The binder covered a surface of ribonuclease VapC47, from Acidimicrobiaceae, formed mainly by helices and the loops beside them, where nonpolar side chains lay among charged ones. The structures were computed rather than measured, so every effect on binding described here is a prediction.

Target sequence, possibly one domain of the protein: MIYLDTSALVKLVIDEEESVALIDWLGINADALKVTSQLAHVELIRACNRLDDTLTPFARSLLSGIGSIPITSNVLNIASDLKPYELRSLDSIHLASAISIGSSLSYFVAYDLRLCAAAGEAGFSVESPSRVD

Starting nanobody (VHH): QVKLQESGGGLVQPGESLTLSCAVSVRIDENWKLGWYRQAPGKQREMVASITVYGAIRYLDSVKGRFTVSRDNTKNTVKLQMNSLKPEDTAIYYCNAGQVDSGQFRYYWGQGTQVTVSS

Predicted structure:
Amino acid sequence: MIYLDTSALVKLVIDEEESVALIDWLGINADALKVTSQLAHVELIRACNRLDDTLTPFARSLLSGIGSIPITSNVLNIASDLKPYELRSLDSIHLASAISIGSSLSYFVAYDLRLCAAAGEAGFSVESPSRVD
Amino acid sequence: QVKLQESGGGLVQPGESLTLSCAVSVRIDENWKLGWYRQAPGKQREMVASITVYGAIRYLDSVKGRFTVSRDNTKNTVKLQMNSLKPEDTAIYYCNAGQVDSGQFRYYWGQGTQVTVSS
């Protein structure tokens, strides 16, 4: 499974510098199931409505093709205890959701530097595909 | 496997028009995001035009008013009408498609078609 943080989902809806590299990387990993947090529905849809609300229907379609990890009491407990405590609360929920899946997760895809660092320290293979390759 | 095949590229003079077409090897429906990207030598591939699931259309700022994207789901085709072509439009043009299918999210690229606008 591949965990897609909201920063990655935004690049699949809104064309940004890294979008082509992310799309190509996902094409190489096409057989892996994609998952995210239920939190991403709130974050992605709010981002689309702020930036360009004509993209919101596509964002909903994208989310329907991605597995959604519920924000359970277990996820909240993991998120609350995650170090470093400087990690933003919403980022801690994303990482806790990935931890709740455990060893089934092959990659954690994000672009926020603090979240990427925290995911790496938690033992995940972190990817932030970009133009450099 | 889904395949995309672009056609309609060529050499033209400034101010002329071209129509690019992308044939999709399978039936397309409303769950597809379809678009055109281009890549000039030594530059990043950039979005030129896209058409979403609900028919919302986006253009690169430099092509707005000159280019028109359309889709025909019954013919499994996506078209890019390019008017008032300029030398800076010279690039390889790629068709792109995003498909959502039950727990799967897949993107497809065509092989590209060359558009050259002489100076």

Numbering runs sequentially along each chain, without an antibody scheme. Each variant was made from the baseline, the best design so far, and compared with it. Edited residues always belong to the binder.

The first edit, Y54A, lay in CDR2, where the tyrosine's contacts were unknown because the starting design could not be placed reliably. The calculation favored the variant, which became the baseline. The alanine made no lasting contact, so the benefit may have come from removing an awkwardly bulky ring.

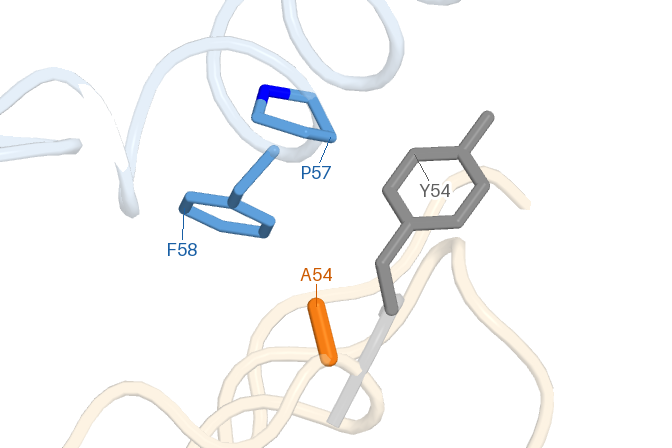
Y54A beside target P57 and F58, with the old side chain gray, the new one orange and target residues blue. In every panel, a dashed line is a polar contact in that particular model; the text counts only contacts that most of the models share.

R106H replaced a CDR3 arginine that formed a salt bridge with target D31 and a hydrogen bond to the backbone of target A30. This was expected to hurt binding and was dropped. The shorter, mostly uncharged histidine kept neither interaction, and binder F105 left target G65, so the cost may have extended along the loop.

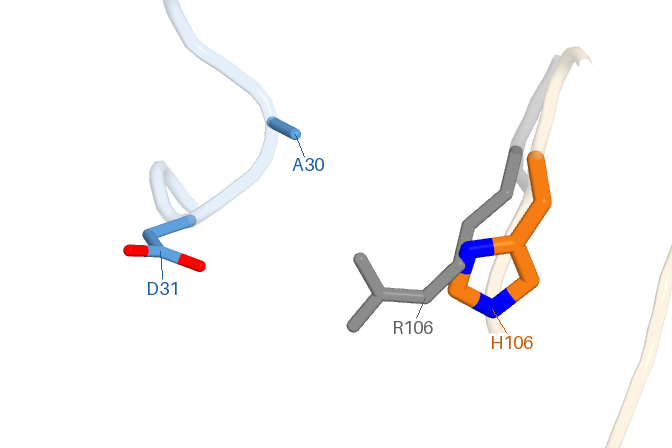
R106H with target A30 and D31.

In CDR1, E30D shortened an acidic side chain that had no persistent partner. The variant was expected to be a stronger binder and became the baseline. The aspartate also lacked a partner, but binder R45 gained a salt bridge with target D24, while binder N31 lost its hydrogen bond to target S61. Any benefit was probably indirect.

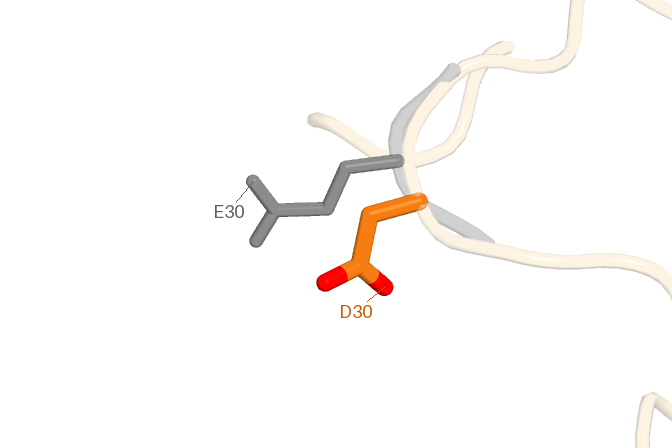
E30D, with no target residue near enough to be drawn.

W32Y, T52V and Y107Q were introduced together. Binder W32 had grazed target F58, T52 had rested on target L55, and Y107 had lain against target L12 and I23 while hydrogen bonding to the L12 backbone. The calculation strongly disfavored the combination, and it was discarded. Y32 made no stable contact, V52 moved onto target F58, and Q107 retained only target I23. Despite new contacts elsewhere, binder K33, R106 and W109 lost hydrogen bonds, and no single edit could be blamed from this variant.

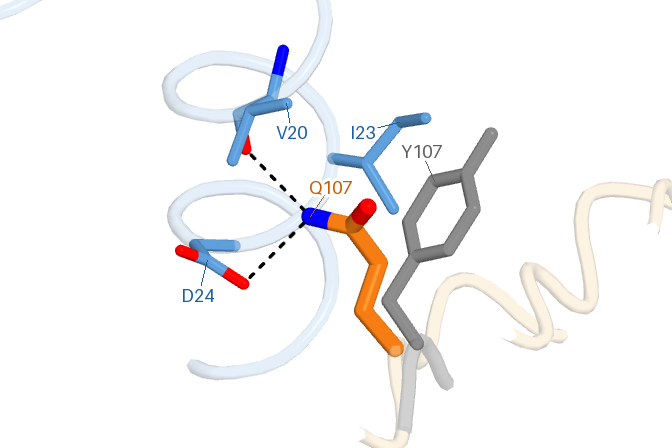
Y107Q with target V20, I23 and D24, the old binder laid onto the new pose.

Q104L removed the polar amide of a CDR3 glutamine that leaned on target L33. A weaker binder was expected, and glutamine stayed. The leucine only brushed target L33 and G65, suggesting that its branched, nonpolar shape fitted this edge of the site less well.

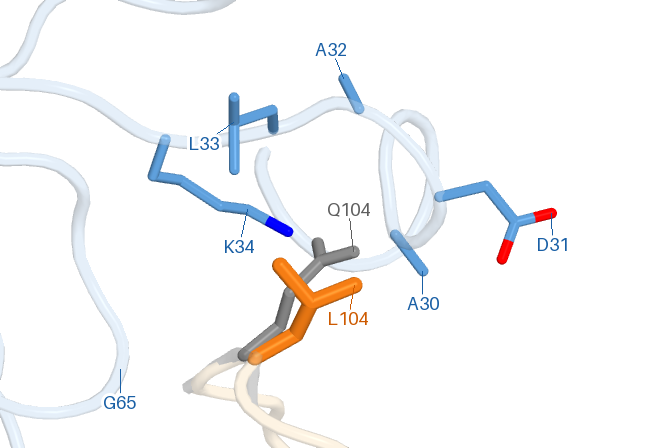
Q104L beside the target loop around D31 and L33, and target G65.

The next variant combined I57T, G98L and Q104L. Binder I57 had no regular contact, G98 lay just within reach of target F58, and Q104 rested on target L33. The edits were expected to hurt considerably and were not kept. T57 remained unengaged, L98 met target F58, and L104 formed a backbone hydrogen bond with target G65. Binder F105 lost its own bond to that glycine and traded target F58 for L4, so a rearranged CDR3 may have been responsible.

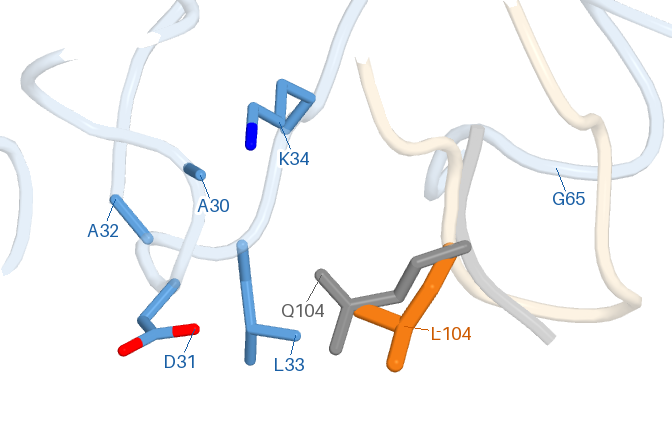
Q104L with target A30 through K34 and G65.

T52V was then made alone, exchanging the hydroxyl of the threonine on target L55 for a methyl group. Binding was expected to be much weaker, so threonine was retained. Valine touched both target L55 and F58, but binder K33 lost its hydrogen bond to the target V13 backbone, and the salt bridge from binder R45 to target D24 disappeared. Extra nonpolar contact apparently came at the expense of the wider fit, which could also account for the earlier triple variant containing T52V.

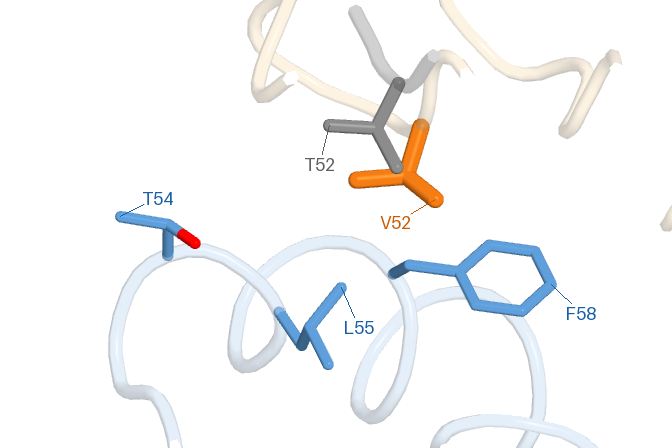
T52V with target T54, L55 and F58.

G98F placed an aromatic ring where glycine had scarcely reached target F58. It was disfavored by the calculation and set aside. The ring lay against target L12 and F58, but binder F105 lost target F58, and binder R45 and V100 also lost contacts. With binder Y107 already on target L12, the patch may have become crowded.

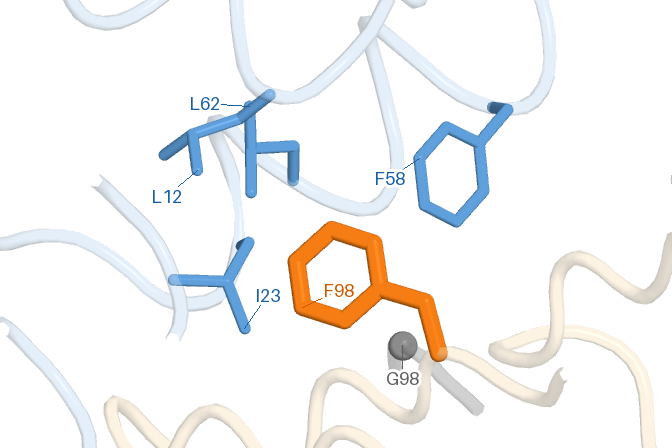
G98F among target L12, I23, F58 and L62.

R106N revisited the arginine, which in this baseline hydrogen bonded to the target A30 backbone without a salt bridge. Predicted binding was essentially unchanged, and the baseline stood. Asparagine merely skimmed target A30 and K34, implying that the hydrogen bond was dispensable here and that arginine itself was not required.

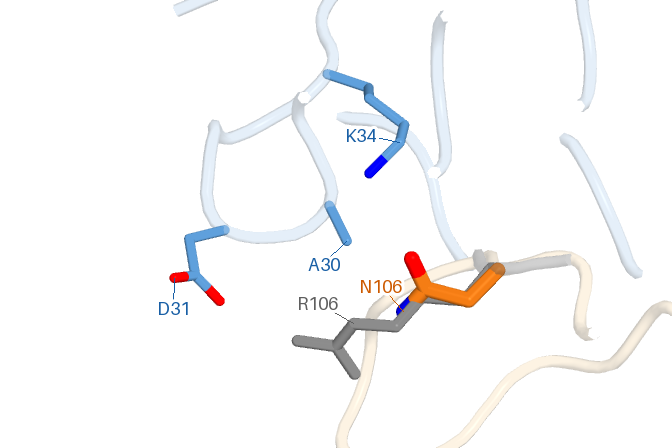
R106N with target A30, D31 and K34.

G103F enlarged a CDR3 glycine in slight contact with target S64 and G65. The edit was expected to hurt and was rejected. The ring only grazed target L33 and G65, while the backbone hydrogen bond to that target glycine passed from binder F105 to Q104. The loop may have needed glycine's flexibility, and the ring found little packing in return.

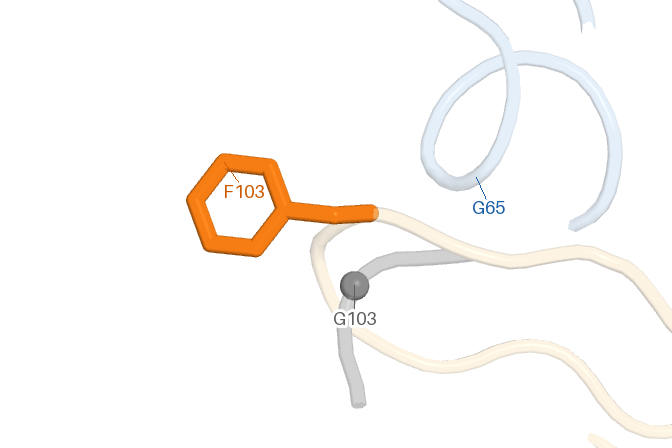
G103F beside target G65.

R58N was paired with Q104L, altering a CDR2 arginine salt-bridged to target D52 and the glutamine on target L33. The pair was heavily disfavored by the calculation and abandoned. No reliable pose emerged. Losing the charge pair plausibly added to the cost already seen for Q104L, although R58N was not tested alone.

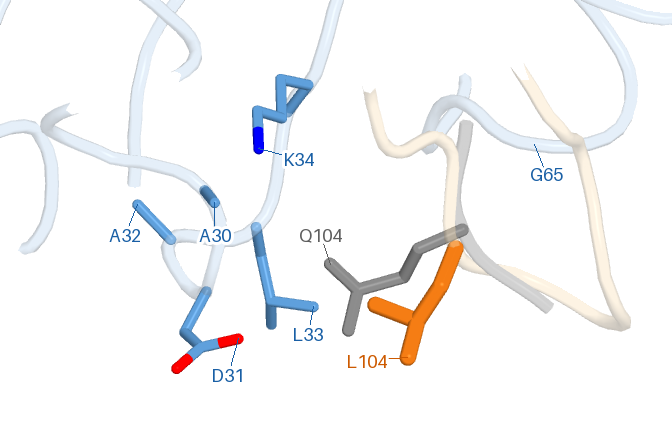
Q104L with the target stretch from A30 to K34, and G65.

N31S, F105L and Y107R came next. Binder N31 had lightly touched target F58 and S61, while F105 had covered target F58, L62 and G65 and shared a backbone hydrogen bond with G65. Binder Y107 had held target L12 and I23. A far weaker binder was expected, and the baseline was kept. The complex could not be modelled with confidence, perhaps because both rings were removed from a nonpolar surface and a charge was introduced beside it.

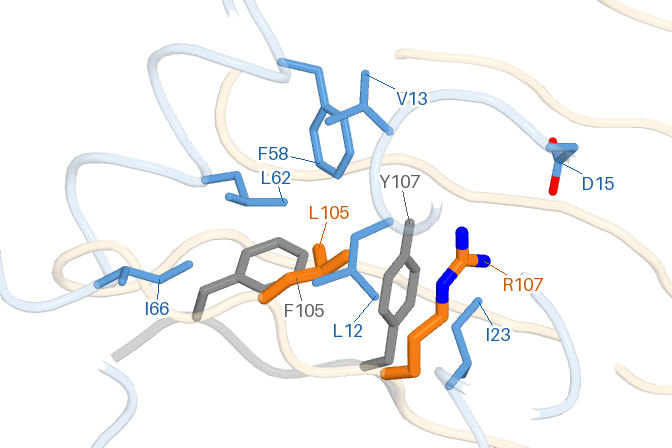
F105L and Y107R near target L12, I23, F58 and L62, the variant laid onto the earlier design's pose.

G98F and Y107Q were then combined, changing the glycine near target F58 and the tyrosine that covered target L12 and I23 and bonded to the L12 backbone. Together they were expected to help greatly, and the variant became the baseline. The pose shifted, with F98 spanning target L12, I23 and F58, and Q107 touching target I23 and hydrogen bonding to D24. Binder D30 and N31 gained hydrogen bonds to target S61, and binder S50 to target D15, while the salt bridges of binder R45 and R58 were lost. Since G98F alone had been disfavored, removing the tyrosine probably made room for the new ring.

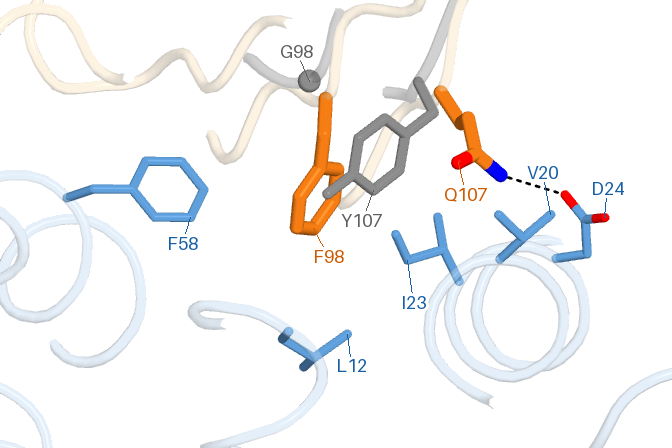
Y107Q and G98F with target L12, I23, D24 and F58, the old binder laid onto the new pose.

A56E changed a CDR2 alanine that sat against target T54 and L55 and hydrogen bonded through its backbone to T54. The calculation disfavored it by a wide margin, and alanine remained. Glutamate kept the packing but not the hydrogen bond, and binder A54 came away from target P57. A long, charged side chain probably could not sit as closely against this helix, especially near acidic target D52.

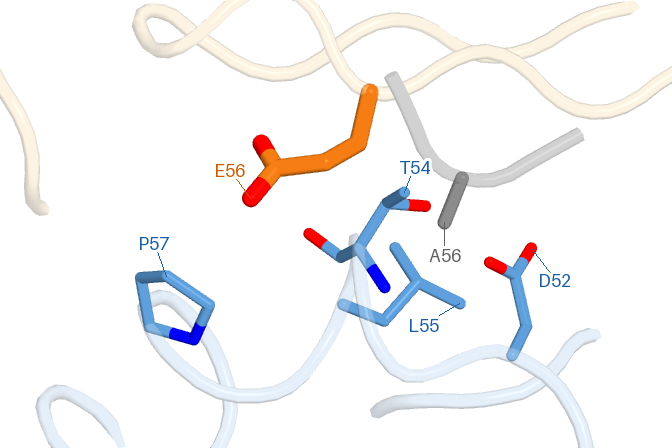
A56E with target D52, T54, L55 and P57.

N31S, now alone, shortened the asparagine hydrogen bonded to target S61. It was expected neither to help nor to hurt, and was not adopted. Serine made only glancing contact with target F58 and S61, and binder D30 also lost its bond to that target serine. These bonds therefore seemed to contribute little.

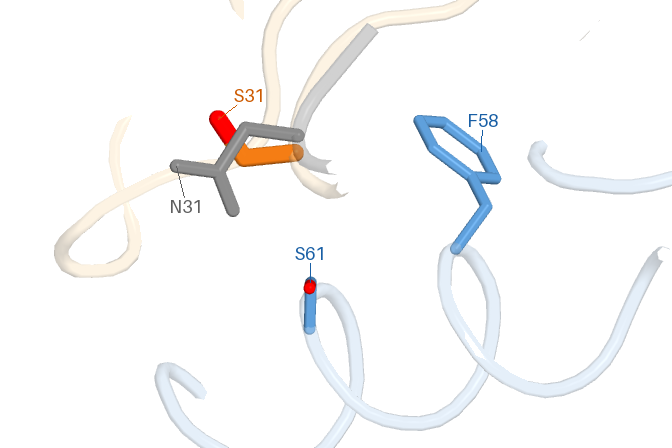
N31S with target F58 and S61.

Another variant joined W32Y, S102G and R106L. Binder W32 and S102 had only brushed target F58 and G65, respectively, and R106 no longer had a consistent partner. This variant was favored by the calculation and became the baseline. Y32 still grazed target F58, G102 had no lasting contact, and L106 lightly met target I23, G27 and A30. Binder Q104 gained a hydrogen bond to target D31, and binder Q107 to the target V20 backbone, while binder N31 lost its bond to target S61. CDR3 may have settled better, but the credit could not be divided among the edits.

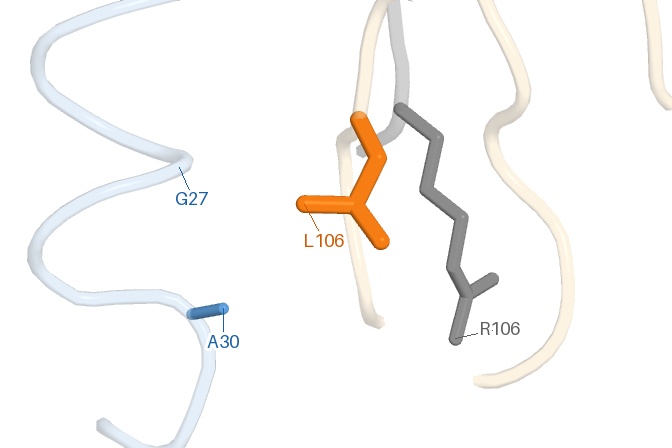
R106L with target G27 and A30.

Y32L, K33E and G55L were made together. Binder Y32 and G55 had been in marginal contact with target F58 and T54, respectively, whereas K33 had formed a salt bridge with target D15 and lain against target F58. The set was expected to hurt severely and was discarded. No dependable pose remained. Charge reversal opposite target D15 was a likely cause, though either leucine could have contributed.

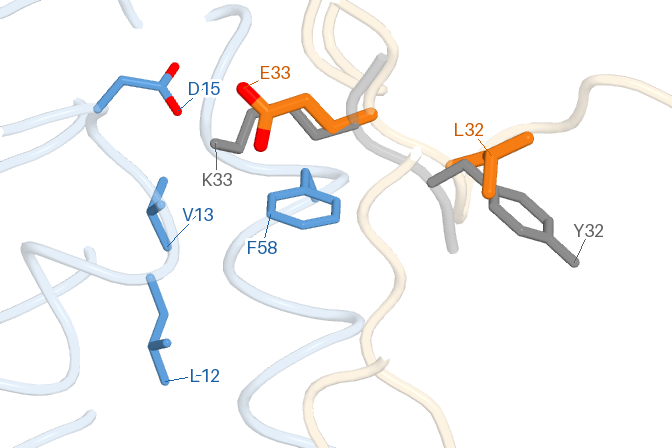
K33E and Y32L with target L12, V13, D15 and F58, the variant laid onto the earlier design's pose.

The best design overall carried E30D, W32Y, Y54A, G98F, S102G, R106L and Y107Q. It was expected to be a far stronger binder than the start, and its interface was modelled with confidence.

Final sequence: QVKLQESGGGLVQPGESLTLSCAVSVRIDDNYKLGWYRQAPGKQREMVASITVAGAIRYLDSVKGRFTVSRDNTKNTVKLQMNSLKPEDTAIYYCNAFQVDGGQFLQYWGQGTQVTVSS

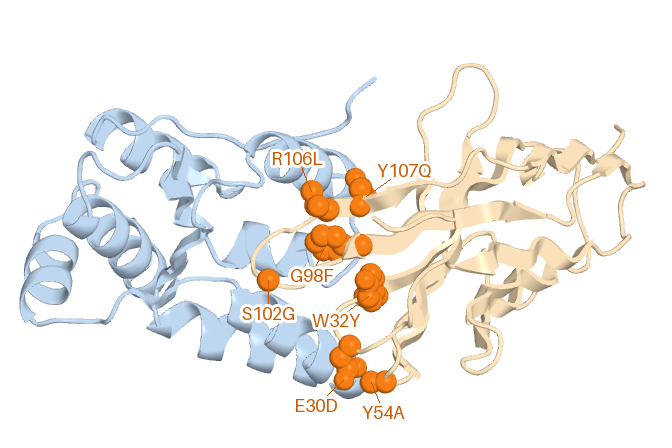
The whole final complex, with the target pale blue, the binder pale orange and side chains differing from the start as orange spheres.

The predictions favored a nonpolar center supplied by CDR3. Binder F98 covered target L12, I23 and F58, binder V100 met target F58, S61 and L62, and binder F105 lay on target L12, L26, L62 and I66. The ring at binder position 98 was favored only alongside a smaller, polar Q107, which bonded to target D24. Around this center, the models placed complementary polar groups, with binder K33, Y37 and S50 at target D15, and binder Q104 at target D31. The framework also contributed, through binder W109 on target V20 and binder Q44 at target R131 and D133.

Against the target helix bearing T54, L55 and P57, the predictions favored small side chains, namely alanine at binder positions 54 and 56 and threonine at 52. Binder positions 31 and 106 tolerated some substitutions. The calculations argued against valine at binder position 52, glutamate at 56, phenylalanine at 103 and leucine at 104, and, less directly, against an acid facing target D15. Added hydrophobic bulk was favored where it had both a nonpolar surface to cover and room to reach it.